# Reading a nanobody interface with a receiver domain

A tyrosine sits beside a methionine and several leucines on a helical surface bordered by acidic residues. This is the site on the target, a response regulator receiver domain-containing protein from Duganella. All structures and binding effects here are computed, not measured.

Target sequence: MASQLASRKILIVDDNVDSVDLIADLLSMYGHVTAKAYGGAGGIETAIDFQPDVMLVDLGMPEVTGYAVVKKLRQYPQMDDVVMVAYTAWDDATTRKQTSIAGFDEHLAKPADIERLLEVISLTRPKSPVI

Starting nanobody: QVQLQESGGGLVQPGGSLRLSCAASGTIVSLTTMGWYRQAPGKERELVASILRSGTTKYAESVEGRFTISRDNVKNTLYLQMNSLKPEDTAMYYCRDFNNRSWGQGTQVTVSS

In silico complex, binder last:
């Protein structure tokens, strides 16, 4: 049984509190370091402070959408290497094109199998090892 | 609609064993990620065990080596085998379907010296 899956810093941004908490709990059990934001404005602030490897961002948040989050964060050069994953109920071709144009690196449809979410995360470049 | 019904809790001595069951309807336990949470009085719920669709299992450090999550696809039931129980395992235990927002009613486990 290997313990060699690299730990990533993962920020989950979604206005659905239960969804954020469940995903964070599972990712933590699988060895990742998580931060949570329950809305887009909090997501932007937390991303800058936390400096994640990966962000899971819901698109349909009130006031500050997932598109607005990605657009804002890509203005910061230190965010260039962050893998931005759209995690959304919409999976049509138009939405997939829009998330790609907006700067998302991956698109996952809700409800996604959590195993698929873990797989997508594992394909990102890990942070440098921490002692 | 998903319904989860936990059972198998009770009062047990330290070092004892219990097996919790979670009978599911409206979902198929082998086709979704399932888990067990616990909540002690005045504390937040803690994820203690998970099982993925693939059958891969993971545990919280506090229970690893003592607890085993499993499922019976014929009975559509999730299990938590708890061995070497400690007073700090005292809590209400809940079954969870991660791809649905469903919680069970919970079953009380009390480990008293």
């Amino acid at each position: 049984m290997a313990s060699q899956l690299a730990s990533r810093k993962i920020l989950i941004v979604d206005d659905n509190v239960d969804s954020v908490d469940l995903i964070a709990d599972l990712l933590s059990m699988y060895g990742h370091v998580t931060a949570k934001a329950y809305g887009g404005a909090g997501g932007i602030e937390t991303a800058i402070d936390f400096q994640p490897d990966v962000m899971l961002v819901d698109l349909g948040m009130p006031e500050v959408t997932g598109y607005a989050v990605v657009k804002k964060l890509r203005q910061y050069p230190q965010m260039d290497d962050v893998v931005m994953v759209a995690y959304t109920a919409w999976d049509d071709a138009t939405t997939r094109k829009q998330t790609s144009i907006a700067g998302f690196d991956e698109h996952l449809a809700k409800p996604a199998d959590i195993e698929r979410l873990l797989e997508v995360i594992s394909l990102t470049r890990p942070k440098s090892p921490v002692i | 609609q998903v319904q989860l019904q936990e059972s198998g809790g009770g009062l047990v001595q330290p070092g004892g064993s219990l097996r919790l069951s979670c009978a599911a309807s409206g979902t198929i336990v082998s086709l979704t990620t399932m888990g067990w949470y616990r909540q002690a009085p005045g504390k937040e719920r803690e994820l203690v065990a998970s099982i993925l669709r693939s059958g891969t299992t993971k545990y919280a450090e506090s229970v690893e080596g003592r607890f085993t999550i499993s499922r019976d696809n014929v009975k559509n039931t999730l299990y938590l085998q708890m061995n070497s129980l400690k007073p700090e395992d005292t809590a209400m235990y809940y079954c969870r379907d991660f791809n649905n927002r469903s919680w069970g009613q919970g079953t009380q486990v009390t480990v008293s010296s």

Numbering is sequential along each chain, without an antibody scheme. Every change is to the nanobody, whose binding loops are CDR1, CDR2 and CDR3. Each variant is compared with the baseline, the best design so far.

## Leucine 52 to methionine, tyrosine 59 to tryptophan, asparagine 99 to tryptophan

Q: In CDR2, Leu52 rests against target Tyr30, Glu115 and Leu118, and Tyr59 grazes target Met29. CDR3's Asn99 brushes target Pro111, Ala112 and Ile114. Do these changes favour or disfavour complex formation?

A: Strongly disfavoured, in the prediction. No reliable pose emerges, leaving the cause unclear.

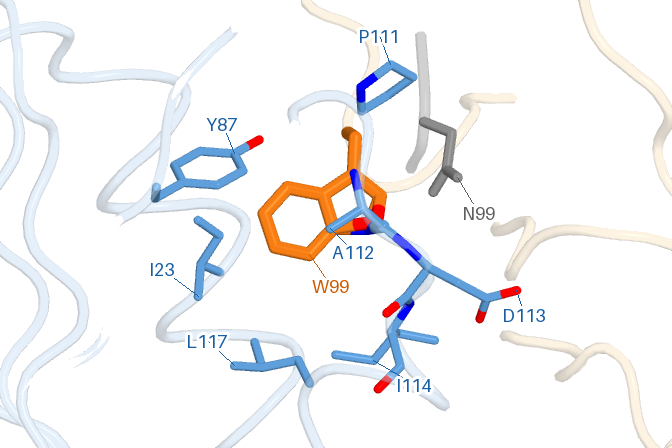
Asparagine 99 to tryptophan near target Pro111 and Ile114, with the old side chain gray, the new orange and target residues blue. Here and below, any dashes link polar atoms that lie close in one sampled model; some don't hold up in repeat predictions, and the text doesn't count them.

## Arginine 53 to tyrosine, lysine 58 to glutamine, arginine 101 to lysine

Q: In CDR2, Arg53 salt-bridges target Asp113, and Lys58 lies against target Met29 and Tyr30. CDR3's Arg101 hydrogen-bonds target Asn16. Is binding gained or reduced?

A: Predicted binding is greatly reduced, with no dependable pose. Removing two positive charges beside an acidic surface may contribute.

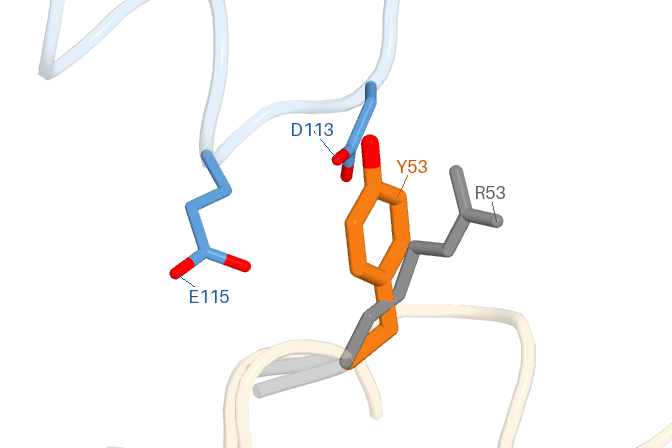
Arginine 53 to tyrosine, overlaid on the baseline pose near target Asp113 and Glu115.

## Serine 54 to histidine, threonine 57 to proline, arginine 101 to isoleucine

Q: In CDR2, Ser54 hydrogen-bonds target Glu115 and Thr57 grazes target Tyr30; Arg101 bonds to target Asn16. Is the effect on affinity positive, negative or null?

A: Essentially null, as modelled. His54 keeps both Glu115 hydrogen bonds, Pro57 makes no lasting contact, and Ile101 brushes target Asp18. The Asn16 bond appears dispensable.

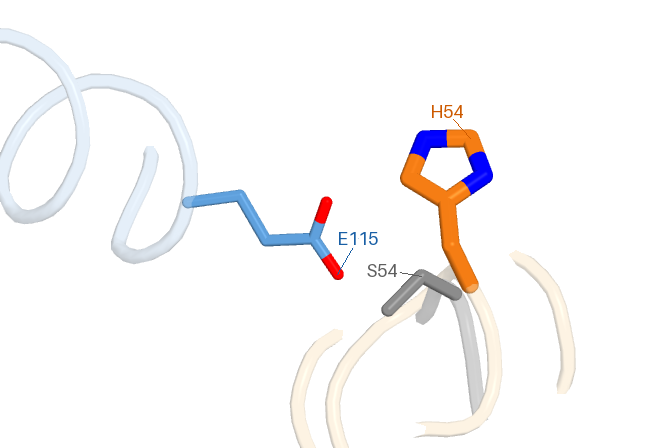
Serine 54 to histidine beside target Glu115.

## Threonine 33 to valine, arginine 53 to lysine, tyrosine 59 to leucine

Q: CDR1's Thr33 meets target Leu26 and Ile114, Arg53 pairs with target Asp113, and Tyr59 grazes target Met29. Is complex formation favoured or disfavoured?

A: Favoured in the prediction, so this variant becomes the baseline. Val33 contacts only Ile114, and Leu59 still grazes Met29. Lys53 keeps the salt bridge and adds packing and a backbone hydrogen bond with target Glu115. Meanwhile, Leu52 loses target Leu118, and Ser54 loses one Glu115 bond. Nonpolar valine beside isoleucine, or lysine's added contacts, could explain the gain.

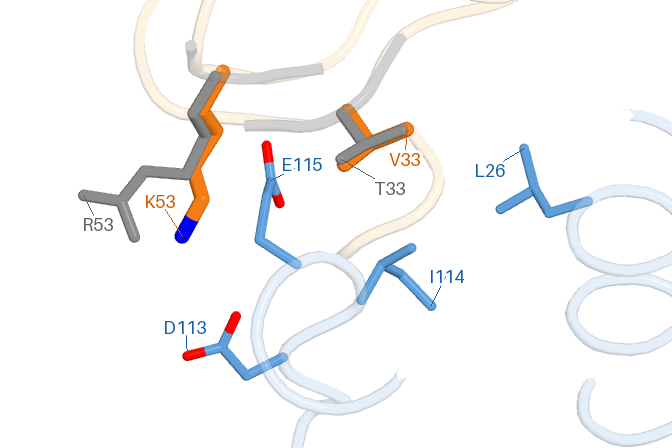
Arginine 53 to lysine and threonine 33 to valine, with target Leu26, Asp113, Ile114 and Glu115.

## Serine 50 to asparagine, threonine 56 to valine

Q: Both CDR2 residues brush target Tyr30, and Ser50 also grazes target Leu26 and Met29. Is binding gained or reduced?

A: Neither; predicted binding is about unchanged. Asn50 packs against Leu26 and hydrogen-bonds Tyr30, while Val56 stays peripheral. Losses elsewhere, including Lys53's salt bridge, may offset the added contacts.

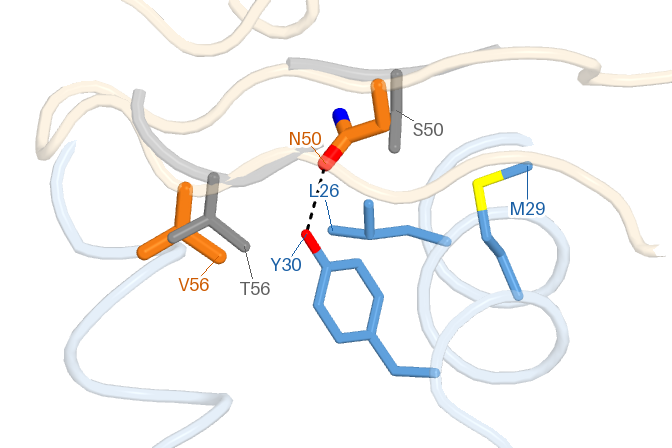
Serine 50 to asparagine and threonine 56 to valine, with target Leu26, Met29 and Tyr30.

## Asparagine 100 to glycine, arginine 101 to methionine

Q: In CDR3, Asn100 has no stable contact, and Arg101 now only skims target Asn16 and Asp18. Is the effect on affinity positive, negative or null?

A: Positive, as computed, and both changes join the baseline. Gly100 makes no lasting contact and Met101 merely grazes Asp18, so contacts do not explain the gain.

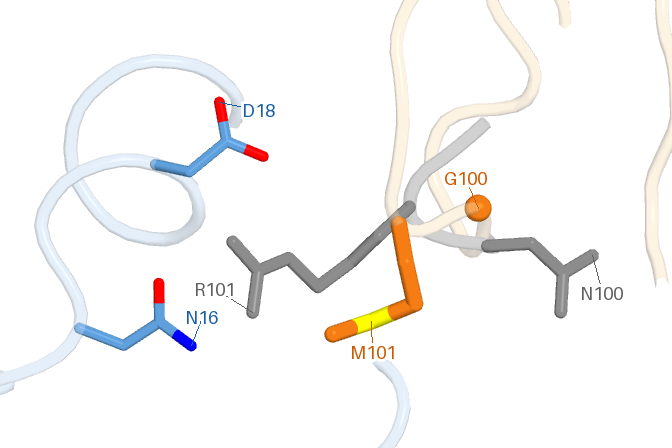
Arginine 101 to methionine and asparagine 100 to glycine, with target Asn16 and Asp18.

## Valine 33 to glutamate, leucine 52 to asparagine, serine 54 to histidine

Q: Val33 meets target Ile114, Leu52 meets target Tyr30 and Glu115, and Ser54's backbone bonds to Glu115. Is complex formation favoured or disfavoured?

A: Heavily disfavoured in the model, with no reliable pose. Since His54 is tolerated in an earlier variant, replacing two hydrophobic contacts with charged or polar groups is the likelier cause.

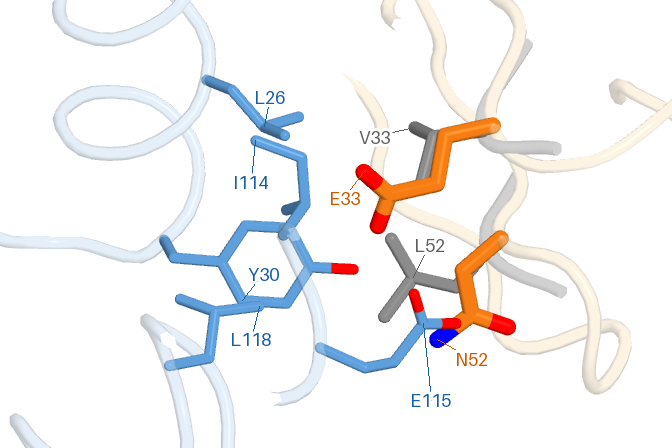
Leucine 52 to asparagine and valine 33 to glutamate, overlaid on the baseline pose near target Tyr30 and Ile114.

## Serine 50 to glutamine, leucine 52 to tryptophan

Q: Ser50 skims target Leu26, Met29 and Tyr30, while Leu52 presses on target Tyr30 and Glu115. Is binding gained or reduced?

A: Predicted binding is sharply reduced. No convincing pose forms, perhaps because two larger side chains crowd Tyr30.

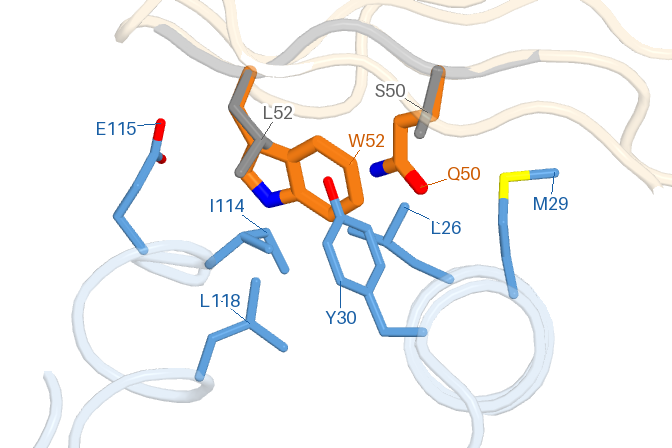
Leucine 52 to tryptophan and serine 50 to glutamine, overlaid on the baseline pose near target Leu26 and Tyr30.

## Leucine 52 to valine, methionine 101 to serine

Q: Leu52 contacts target Tyr30 and Glu115, and Met101 grazes target Asp18. Is the effect on affinity positive, negative or null?

A: Roughly null, as predicted. Val52 keeps only Glu115, Ser101 has no steady partner, and Lys53 leaves Glu115. New contacts from nanobody Thr32 to target Pro111 and Ala112 may compensate.

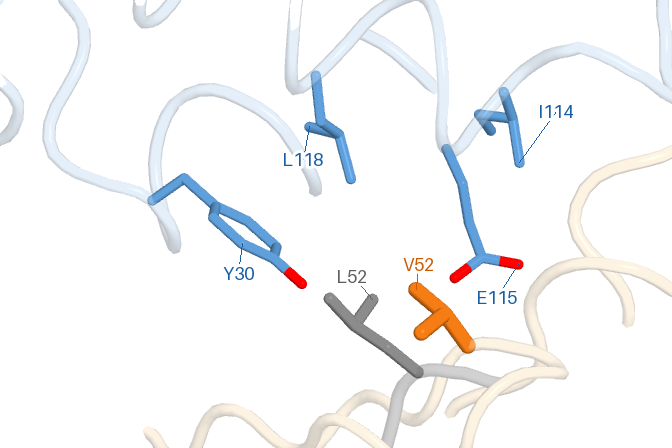
Leucine 52 to valine, with target Tyr30 and Glu115.

## Threonine 56 to methionine, lysine 58 to phenylalanine, phenylalanine 98 to leucine

Q: Thr56 brushes target Tyr30, Lys58 lies along target Met29 and Tyr30, and CDR3's Phe98 covers target Leu22 and Leu26. Is complex formation favoured or disfavoured?

A: Strongly disfavoured, as computed, without a trustworthy pose. Losing either the charge at 58 or the ring at 98 could contribute.

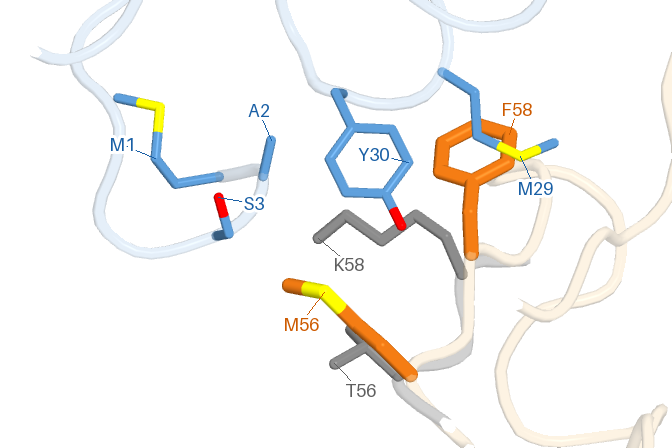
Lysine 58 to phenylalanine and threonine 56 to methionine, overlaid on the baseline pose near target Met29 and Tyr30.

## Leucine 52 to tryptophan, lysine 58 to glycine

Q: Both residues contact target Tyr30; Leu52 also meets target Glu115, and Lys58 target Met29. Is binding gained or reduced?

A: Modelled binding is greatly reduced. Trp52 hydrogen-bonds Tyr30 and adds target Ile114 and Leu118, but Gly58 makes only glancing contacts, and Lys53 and Ser54 lose their backbone bonds to Glu115. The bulky ring or the flexible glycine may shift CDR2.

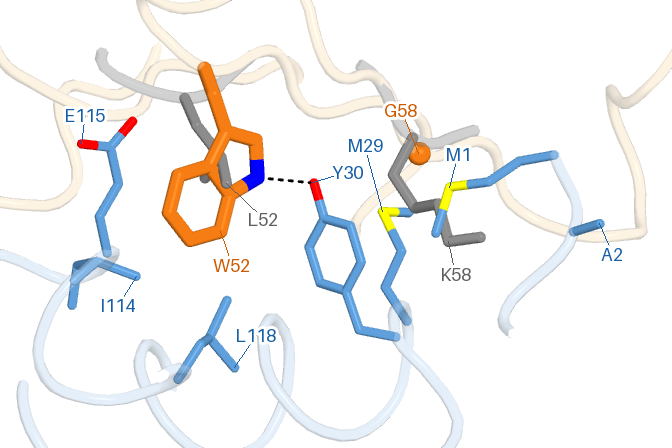
Leucine 52 to tryptophan and lysine 58 to glycine, with target Met29, Tyr30 and Glu115.

## Leucine 52 to isoleucine, lysine 58 to methionine, leucine 59 to phenylalanine

Q: Leu52 and Lys58 both rest on target Tyr30, and Leu59 grazes target Met29. Is the effect on affinity positive, negative or null?

A: Negative, in the prediction. Ile52 loses Tyr30 and framework Leu47 loses target Leu26, while Met58 and Phe59 keep their predecessors' contacts. The Val52 variant tolerates both losses, so lysine's missing charge is a plausible cause.

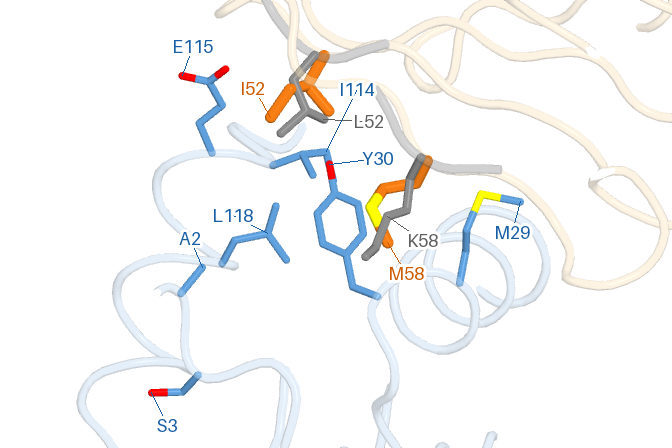
Leucine 52 to isoleucine and lysine 58 to methionine, with target Met29, Tyr30 and Glu115.

## Isoleucine 28 to threonine, methionine 101 to arginine

Q: CDR1's Ile28 has no lasting contact, and Met101 skims target Asp18. Is complex formation favoured or disfavoured?

A: Neither; predicted formation is about the same. Thr28 gains no partner, and Arg101 only brushes target Asn16 and Asp18. This hints that Gly100 matters more than Met101 to the earlier gain.

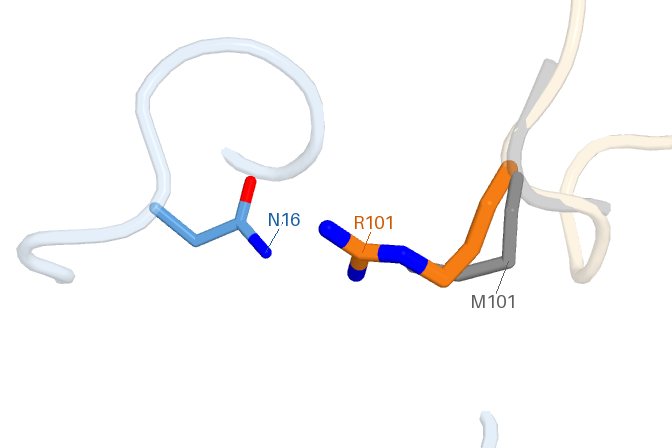
Methionine 101 to arginine near target Asn16.

## Leucine 52 to arginine, lysine 53 to arginine, lysine 58 to tyrosine

Q: Leu52 and Lys53 engage target Glu115, while Leu52 and Lys58 share target Tyr30. Is binding gained or reduced?

A: Expected binding is much reduced, with no reliable pose. The starting design accommodates Arg53, so suspicion falls on positions 52 and 58.

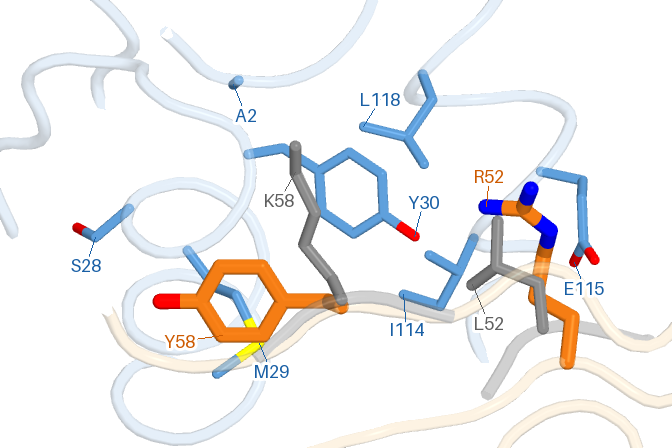
Leucine 52 to arginine and lysine 58 to tyrosine, overlaid on the baseline pose near target Tyr30 and Glu115.

## Threonine 56 to serine, arginine 96 to lysine, phenylalanine 98 to tyrosine

Q: Thr56 grazes target Tyr30. CDR3's Arg96 salt-bridges target Asp18 and contacts target Leu22, while Phe98 covers target Leu22 and Leu26. Is the effect on affinity positive, negative or null?

A: Negative, as modelled. Ser56 and Tyr98 retain those contacts, but Lys96 keeps only Leu22. The shorter side chain's failure to pair with Asp18 may explain the drop.

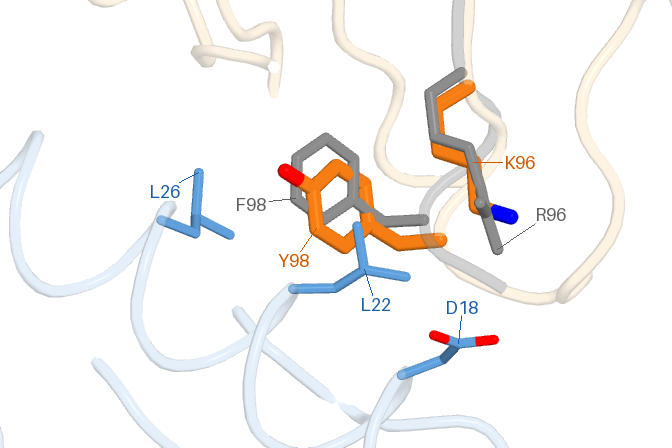
Phenylalanine 98 to tyrosine and arginine 96 to lysine, with target Asp18, Leu22 and Leu26.

## Lysine 58 to leucine, asparagine 99 to isoleucine

Q: Lys58 lies against target Met29 and Tyr30, and Asn99 now rests on target Pro111. Is complex formation favoured or disfavoured?

A: Strongly disfavoured, in the prediction. Both replacements keep those partners, so contacts offer no explanation. Polarity may matter at either position.

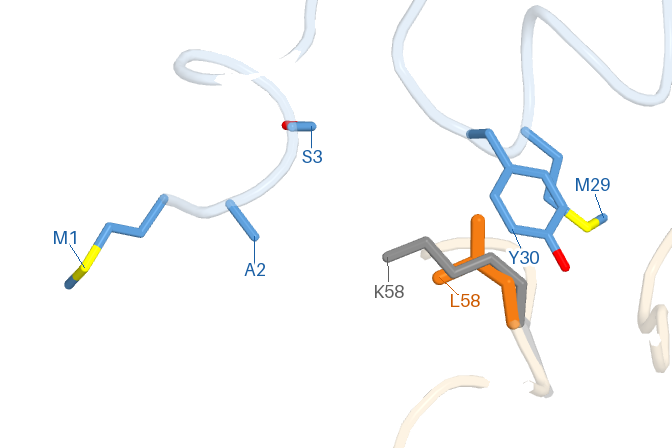
Lysine 58 to leucine beside target Met29 and Tyr30.

## Leucine 52 to arginine, asparagine 99 to leucine, methionine 101 to histidine

Q: Leu52 meets target Tyr30 and Glu115, Asn99 meets target Pro111, and Met101 grazes target Asp18. Is binding gained or reduced?

A: Computed binding is greatly reduced, and no dependable pose appears. A long, charged arginine may fit poorly at 52, though losing Asn99 could also contribute.

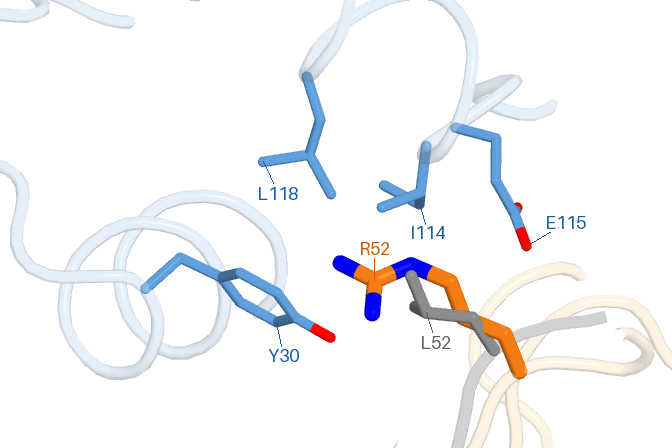
Leucine 52 to arginine, overlaid on the baseline pose near target Tyr30 and Glu115.

## What this target wants

The best design carries threonine 33 to valine, arginine 53 to lysine, tyrosine 59 to leucine, asparagine 100 to glycine and arginine 101 to methionine. It is predicted to be far better than the start, with moderate confidence in its interface.

Final nanobody: QVQLQESGGGLVQPGGSLRLSCAASGTIVSLTVMGWYRQAPGKERELVASILKSGTTKLAESVEGRFTISRDNVKNTLYLQMNSLKPEDTAMYYCRDFNGMSWGQGTQVTVSS

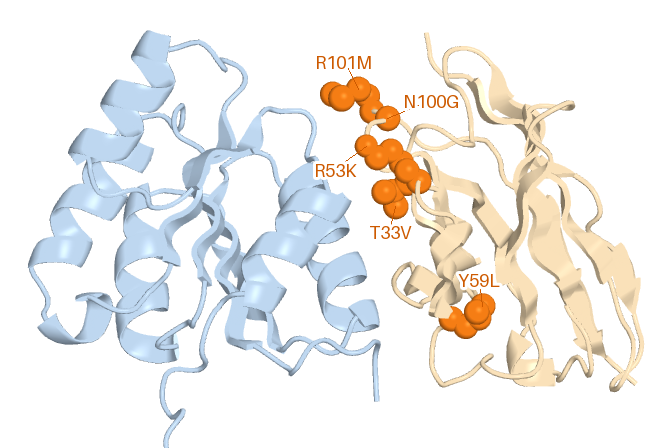
The final complex, with the target pale blue, the nanobody pale orange and changed side chains as orange spheres.

The predictions favour hydrophobic and aromatic cover for target Leu22, Leu26, Met29 and Ile114, supplied by nanobody Val33, Phe98 and framework Tyr37, Leu47 and Trp103. Polar contacts surround it: nanobody Arg96 pairs with target Asp18, Tyr37 hydrogen-bonds target Asp25, and the backbones of Lys53 and Ser54 bond to target Glu115.

In the nanobody, they also favour a modest aliphatic residue at 52, lysine at 58, asparagine at 99 and possibly glycine at 100, while 101 is permissive. They argue against bulky or polar residues at 52, acid at 33, hydrophobic residues at 99, and replacing Lys58 or Arg96. Because every variant combines changes, each single-position preference remains an inference.